Mutating a minibinder against a Cannabis sativa UspA domain

The target is a UspA domain-containing protein from Cannabis sativa, possibly one domain of a longer chain. Its site consists of an exposed strand edge and the helix beside it, offering backbone hydrogen bonds, hydrophobic patches and several acidic side chains.

Target sequence: MATAEKPVMVLGFDHGEQSDYALEWTLDHFFVPFAPNFPFQLVIVHAIHISHPFIKQLGPAVAKERAFEMSAERVLDKTQQIFVTKSVKDVVVEVIEGEAHNVLCQTVEKHHASMLVVGNNGYGYGAIKRLFWRGVSDYCAQHAKCSVMTVKKPKIKRS

Starting minibinder, 83 residues: LRRRIRETERRLAEARRQLRALGATPESTRRAARRAQPTDSRDSPGGRVGRYQFGSMEDTLGFQAQRLQKRLDRLRAALAAAQ

The predicted pose of the binder on its target:
Amino acid sequence: MATAEKPVMVLGFDHGEQSDYALEWTLDHFFVPFAPNFPFQLVIVHAIHISHPFIKQLGPAVAKERAFEMSAERVLDKTQQIFVTKSVKDVVVEVIEGEAHNVLCQTVEKHHASMLVVGNNGYGYGAIKRLFWRGVSDYCAQHAKCSVMTVKKPKIKRS
Amino acid sequence: LRRRIRETERRLAEARRQLRALGATPESTRRAARRAQPTDSRDSPGGRVGRYQFGSMEDTLGFQAQRLQKRLDRLRAALAAAQ
């Protein structure tokens, strides 16, 4: 019955180390210390880059469906491990077909988000890497209608 | 293939252990997994959208256990077919 009126935080997530770190860092600093009264509704968004300009009778719809399911499964597997490890609840995960920067900005608009969080390196799984590593955060800072936070994983300084 | 089965079994056992620690019963776990089922929008102009909501730790763990069991079933079937 009652509608939650928390501000929404959108976090861009892929299957890379940078987004893993960004999610964990965000939970550790904005969620875990405030449990059980989390200050944001967290919406985790994964853009699936499915290149299907090809429309063949051999079952492109089946391949697309399987690709979507596999990508969603991978994201859910990773994010749920992190939610359990951090004891975080009240989280939404959205898996959306589209280009990463468009999906992120559109999701911010859809949810009227107060903040967008992204990892430092761009989304880029087989995509145009030059564009993305100049990057998604720069694009979102110019076009998203909210504050944008880029979380950078420190380099490993061992041995 | 056998390595993936062992890993999946280990993760499923851990999820079930955590559910028991939360006081979850088999029935409450099934309810939690149903609550976390995706809302799917098939006809979006931007393409397919799957939305998953995890309102509680039991929702998260219940859904995770369900997914791991399905993965385990698929892996075991694949192993049996290969034998």
């Amino acid at each position: 019955m009652a509608t939650a009126e928390k501000p929404v935080m959108v976090l861009g997530f892929d299957h890379g180390e940078q987004s893993d770190y960004a999610l964990e860092w965000t939970l550790d600093h904005f969620f875990v210390p405030f449990a059980p009264n989390f200050p944001f509704q967290l919406v985790i968004v994964h853009a699936i880059h499915i290149s299907h300009p090809f429309i063949k009778q051999l079952g492109p719809a089946v391949a697309k469906e399987r690709a979507f399911e596999m990508s969603a499964e991978r994201v859910l597997d990773k994010t749920q491990q992190i939610f359990v490890t951090k004891s975080v609840k009240d989280v939404v995960v959205e898996v959306i077909e589209g280009e990463a920067h468009n999906v992120l900005c559109q999701t911010v608009e859809k949810h009227h988000a107060s903040m967008l969080v992204v990892g430092n390196n761009g989304y880029g799984y087989g995509a145009i890497k030059r564009l993305f590593w100049r990057g998604v955060s720069d694009y979102c800072a110019q076009h998203a209608k909210c504050s944008v936070m880029t979380v950078k994983k420190p380099k490993i300084k061992r041995s | 293939l056998r390595r993936r089965i062992r890993e999946t079994e280990r993760r499923l056992a851990e999820a079930r252990r955590q559910l028991r620690a939360l006081g979850a019963t088999p029935e409450s776990t099934r309810r939690a997994a149903r609550r976390a089922q995706p809302t799917d929008s098939r006809d979006s102009p931007g393409g397919r959208v799957g939305r998953y909501q995890f309102g509680s730790m039991e929702d998260t763990l219940g859904f995770q256990a369900q997914r791991l069991q399905k993965r385990l079933d698929r892996l075991r079937a694949a192993l049996a077919a290969a034998q």

At the start, the binder's second strand, from Arg48 to Phe54, pairs with the target strand running from Asp90 to Glu97. The binder's third helix lies against the target helix that carries Leu76, Gln80 and Val84. All structures and binding effects described here come from computation, not experiment. Each variant is built on the current lead, meaning the best design so far, and compared with it.

1. Arg11Lys changes a residue in the binder's first helix that forms a salt bridge with target Asp77. Binding is predicted to stay about the same. Lysine keeps the charge but makes no steady target contact, which suggests the bridge is dispensable, perhaps because binder Arg67 and Arg71 also pair with Asp77. The starting design remains the lead.

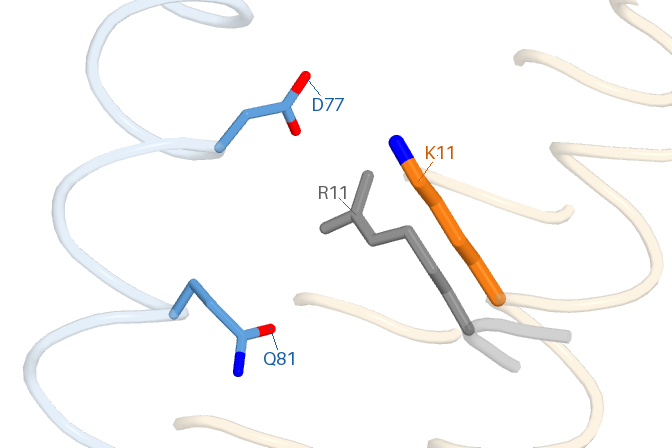
Arg11Lys near target Asp77 and Gln81, with the old side chain in gray, the new one in orange and target residues in blue. Only one of the repeated predictions is pictured each time, with dashes for its possible hydrogen bonds; the description keeps to bonds found in a majority of the models.

2. Gly50Ala adds a methyl group to the binder's pairing strand, where glycine makes only a backbone hydrogen bond with target Val95. This variant is expected to be a stronger binder. Alanine keeps that bond and packs against target Phe68, although binder Arg48 loses its salt bridge to target Glu65. The methyl probably fills a small hydrophobic gap, and it may also steady the strand. Ala50 is carried forward.

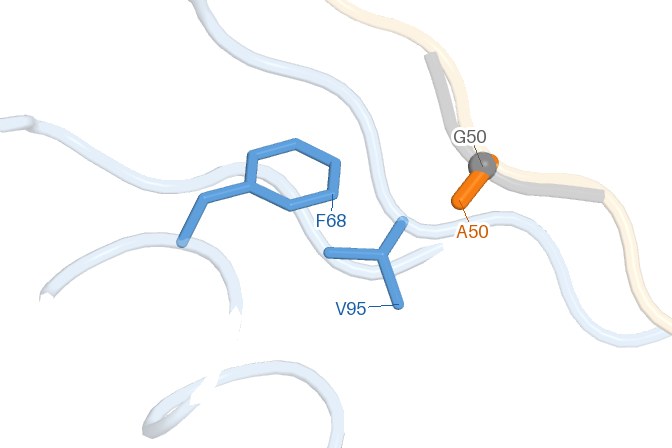
Gly50Ala with target Phe68 and Val95.

3. Arg48Leu replaces a strand residue that rests on target Phe68 and hydrogen-bonds through its backbone to Glu97. Predicted binding hardly moves. Leucine preserves those contacts and also touches target Lys64 and Glu65, while binder Arg42 loses a salt bridge to Glu65 and binder Met57 loses contact with target Val88. The gains and losses may cancel, and the lead keeps Arg48.

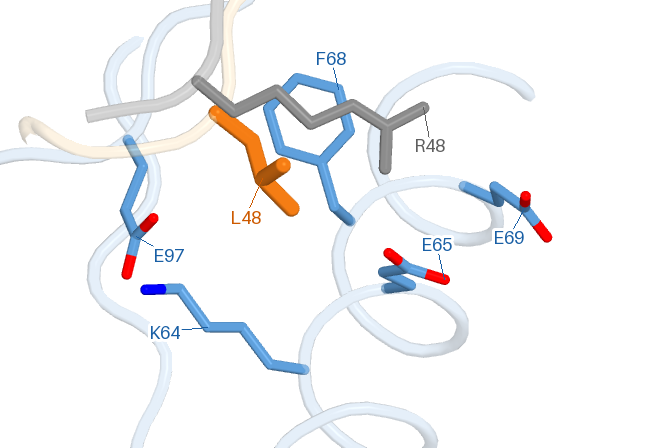
Arg48Leu with target Lys64, Glu65, Phe68, Glu69 and Glu97.

4. Arg42Tyr, in the binder's first strand, swaps out the arginine that pairs with target Glu65 in the current lead. The variant is expected to bind about as well as before. Tyrosine finds no steady partner, so this salt bridge also appears to contribute little. The mutation is not kept.

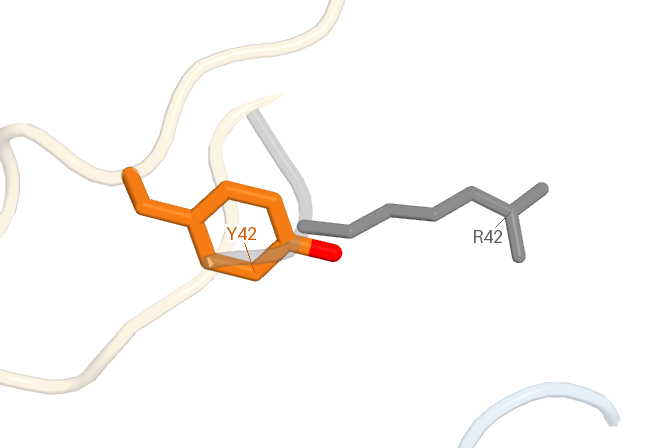
Arg42Tyr, with the old binder laid onto the new pose and no target residue close enough to draw.

5. Gln53Arg puts a positive charge at a strand position that packs on target Val92. No real change in binding is predicted. Arginine keeps the packing and adds a salt bridge with target Asp90, but an exposed ion pair may barely repay the cost of displacing water. Gln53 stays.

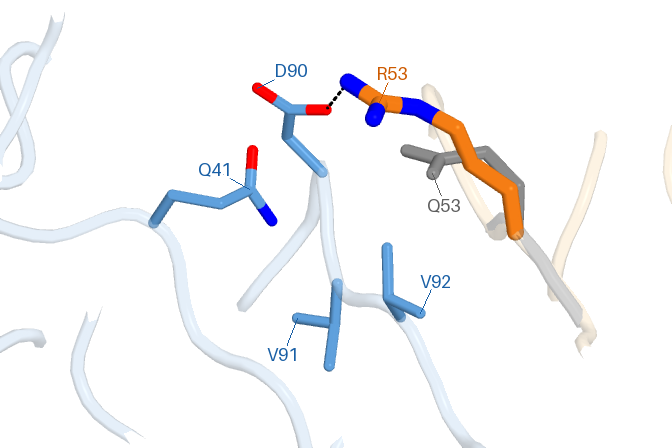
Gln53Arg with target Gln41, Asp90, Val91 and Val92.

6. Thr60Ile alters a residue in the binder's third helix that packs against target Gln80 and makes a backbone hydrogen bond to it. The mutation is predicted to strengthen binding. Isoleucine retains both interactions and reaches target Phe83 and Lys89. Binder Phe54 also gains contact with target Val91, while the bridge from binder Arg42 to Glu65 disappears. A larger nonpolar side chain likely fills the space beside Phe83 better, and this variant becomes the lead.

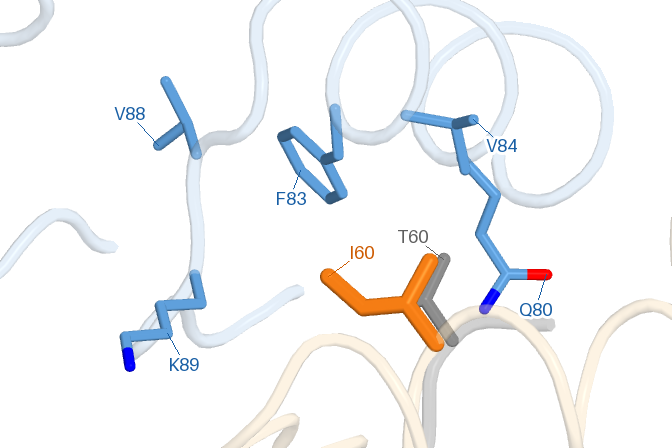
Thr60Ile with target Gln80, Phe83, Val84, Val88 and Lys89.

7. Val49Thr introduces a hydroxyl where the binder's strand packs on target Ile96. Expected binding is essentially unchanged. Threonine makes the same contact, probably because its branched shape resembles valine's. The lead keeps Val49.

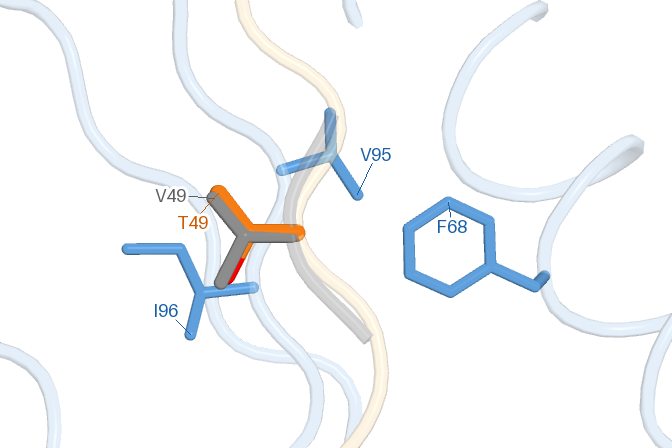
Val49Thr with target Phe68, Val95 and Ile96.

8. Arg42Leu and Leu61Arg come together. Binder Arg42 now has no steady target contact, while Leu61, in the third helix, packs on target Val84. The pair is predicted to weaken binding. Leu42 makes no steady contact either, and Arg61 still touches Val84. Placing a charge against that nonpolar side chain is a plausible cause, but neither mutation is tested alone. Both are dropped.

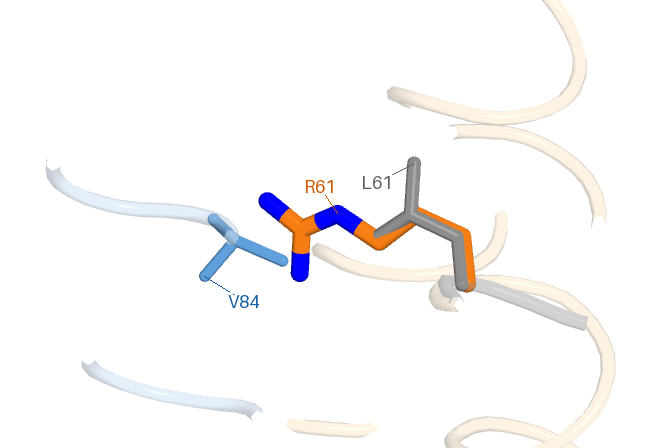
Leu61Arg with target Val84.

9. Asp40Val removes a negative charge from the binder's first strand, at a position without steady target contact. The prediction is for similar binding. Valine suits strands in general, but it does not engage the target either, and the lead is unchanged.

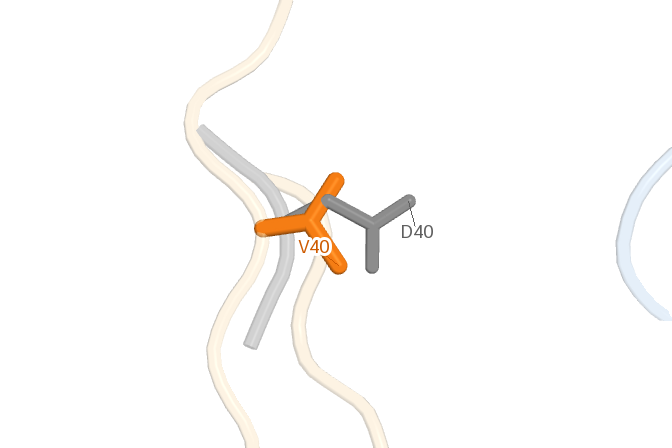
Asp40Val, with no target residue close enough to draw.

10. Arg42His is combined with Arg67Glu. Binder Arg42 has no steady partner, whereas Arg67, in the third helix, forms salt bridges with target Glu73 and Asp77, packs on Leu76 and Asp77, and hydrogen-bonds to Gln80. Despite the charge reversal, this variant is expected to bind about as well as the lead. Neither new residue holds a target contact, and binder Ile60 loses its hydrogen bond to Gln80. Other binder residues may compensate: Arg74 pairs with Glu73, Phe63 packs on Gln80 and Arg11 touches target Gln81. Neither mutation is adopted.

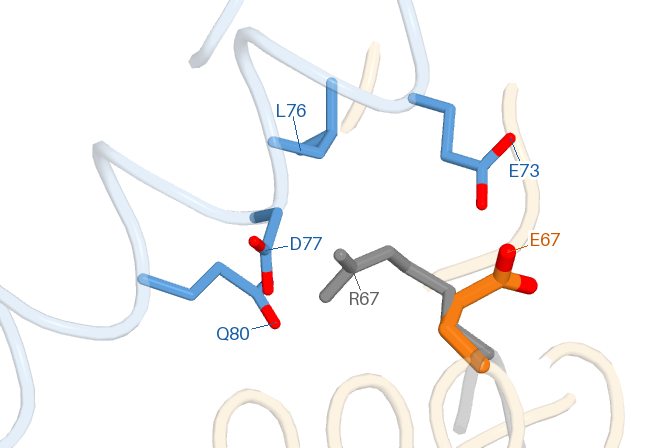
Arg67Glu with target Glu73, Leu76, Asp77 and Gln80.

11. Val49Met and Leu61Tyr enlarge the binder side chains that pack on target Ile96 and Val84, respectively. The result is expected to be a weaker binder. Both new residues keep the same partners, so the contacts do not explain the decline. Both variants that replace Leu61 fare worse, hinting that leucine fits best there, but each carries a second mutation, and Met49 could be responsible here. The lead stays as it is.

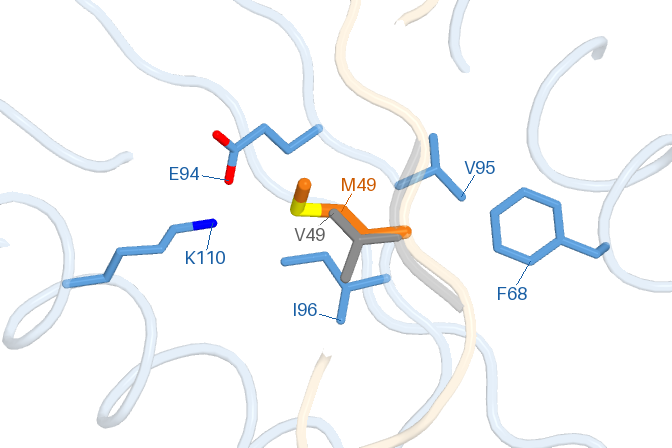
Val49Met with target Phe68, Glu94, Val95, Ile96 and Lys110.

12. Phe54Val shrinks the residue at the end of the binder's pairing strand. Phenylalanine packs on target Leu76, Gln80 and Val91, and its backbone hydrogen-bonds with Asp90 and Val91. This mutation is predicted to weaken binding greatly. The complex cannot be modelled with confidence, so the new contacts are unknown. Valine is presumably too short to span the gap between the target's helix and strand, and Phe54 is retained.

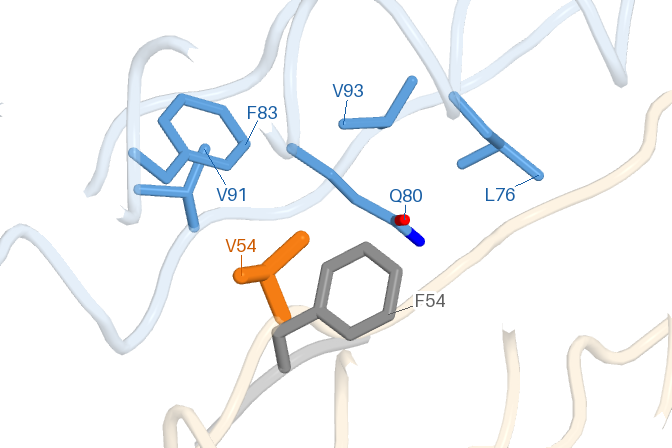
Phe54Val with target Leu76, Gln80, Phe83, Val91 and Val93.

13. Phe54Pro replaces the same ring and alters the backbone that pairs with target Asp90 and Val91. It too is expected to be a much weaker binder. Proline only grazes those two residues. Binder Tyr52 picks up contacts with target Gln80, but Ile60 loses its hydrogen bond there and Arg67 no longer packs on target Leu76. Proline lacks the amide hydrogen used in strand pairing, yet valine has one and also fares poorly, so losing the ring is the likely shared cause. The mutation is discarded.

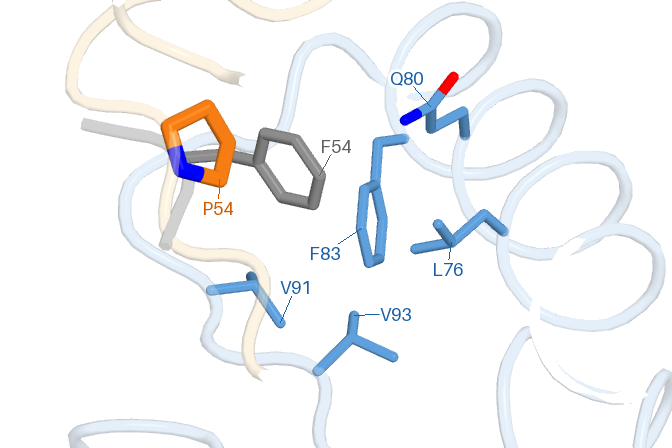
Phe54Pro with target Leu76, Gln80, Phe83, Val91 and Val93.

14. Arg48His and Gly55Thr flank the binder's pairing strand. In the current lead, Arg48 packs on target Phe68, forms a salt bridge with Glu69 and bonds through its backbone to Glu97, while the loop residue Gly55 just brushes target Lys89 and Asp90. Together they leave predicted binding about level. His48 keeps everything but the salt bridge, and Thr55 adds a backbone hydrogen bond with Asp90. The effects may offset each other or both be small, and neither mutation is kept.

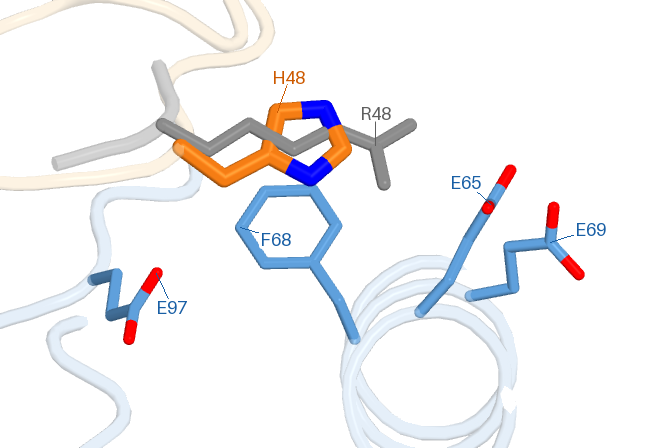
Arg48His with target Glu65, Phe68, Glu69 and Glu97.

15. Asp40Val returns, now with Gly62Ala in the binder's third helix. Neither original residue has a steady target contact. The combination is predicted to strengthen binding. The new side chains make no steady contact either, though binder Arg48 regains its salt bridge with target Glu65. Since Asp40Val alone makes no difference to this same lead, Gly62Ala seems to matter, by itself or together with Val40. Alanine favors helices more than glycine does and may stabilize the one facing the target. Both mutations are carried forward.

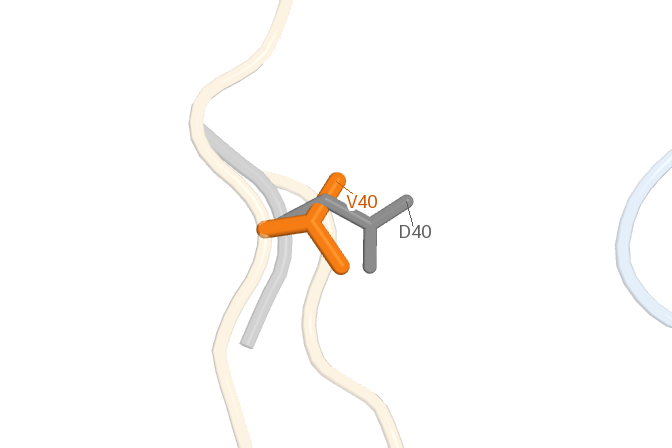
Asp40Val, which has no target residue near enough to be shown.

The best design overall is variant 15, carrying Asp40Val, Gly50Ala, Thr60Ile and Gly62Ala. It is expected to be a much stronger binder than the starting design, and its interface is modelled with confidence.

Final sequence: LRRRIRETERRLAEARRQLRALGATPESTRRAARRAQPTVSRDSPGGRVARYQFGSMEDILAFQAQRLQKRLDRLRAALAAAQ

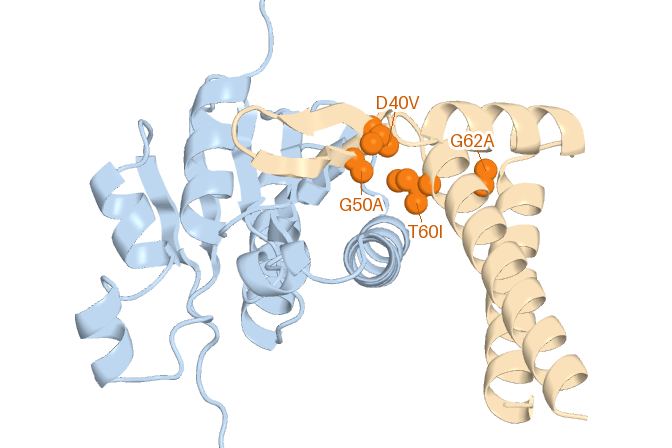
The final complex, with the target in pale blue, the binder in pale orange and side chains that differ from the start as orange spheres.

For this target, the predictions favor a binder strand that pairs with the edge from Asp90 to Glu97, backed by well-fitted nonpolar side chains. The clearest preference is at binder position 54, where phenylalanine packs against target Leu76, Gln80, Val91 and Val93. Position 50 favors alanine over glycine against target Phe68, and position 60 favors isoleucine over threonine beside target Phe83. With less certainty, the predictions also favor leucine at 61 against target Val84, valine or threonine at 49 against target Ile96, and helix-forming alanine at 62.

Binder arginines complement the target's acidic residues, but individual salt bridges appear replaceable, and adding one at position 53 brings no predicted gain. The changes to avoid are valine or proline at 54 and, more tentatively, charged or bulky aromatic residues at 61.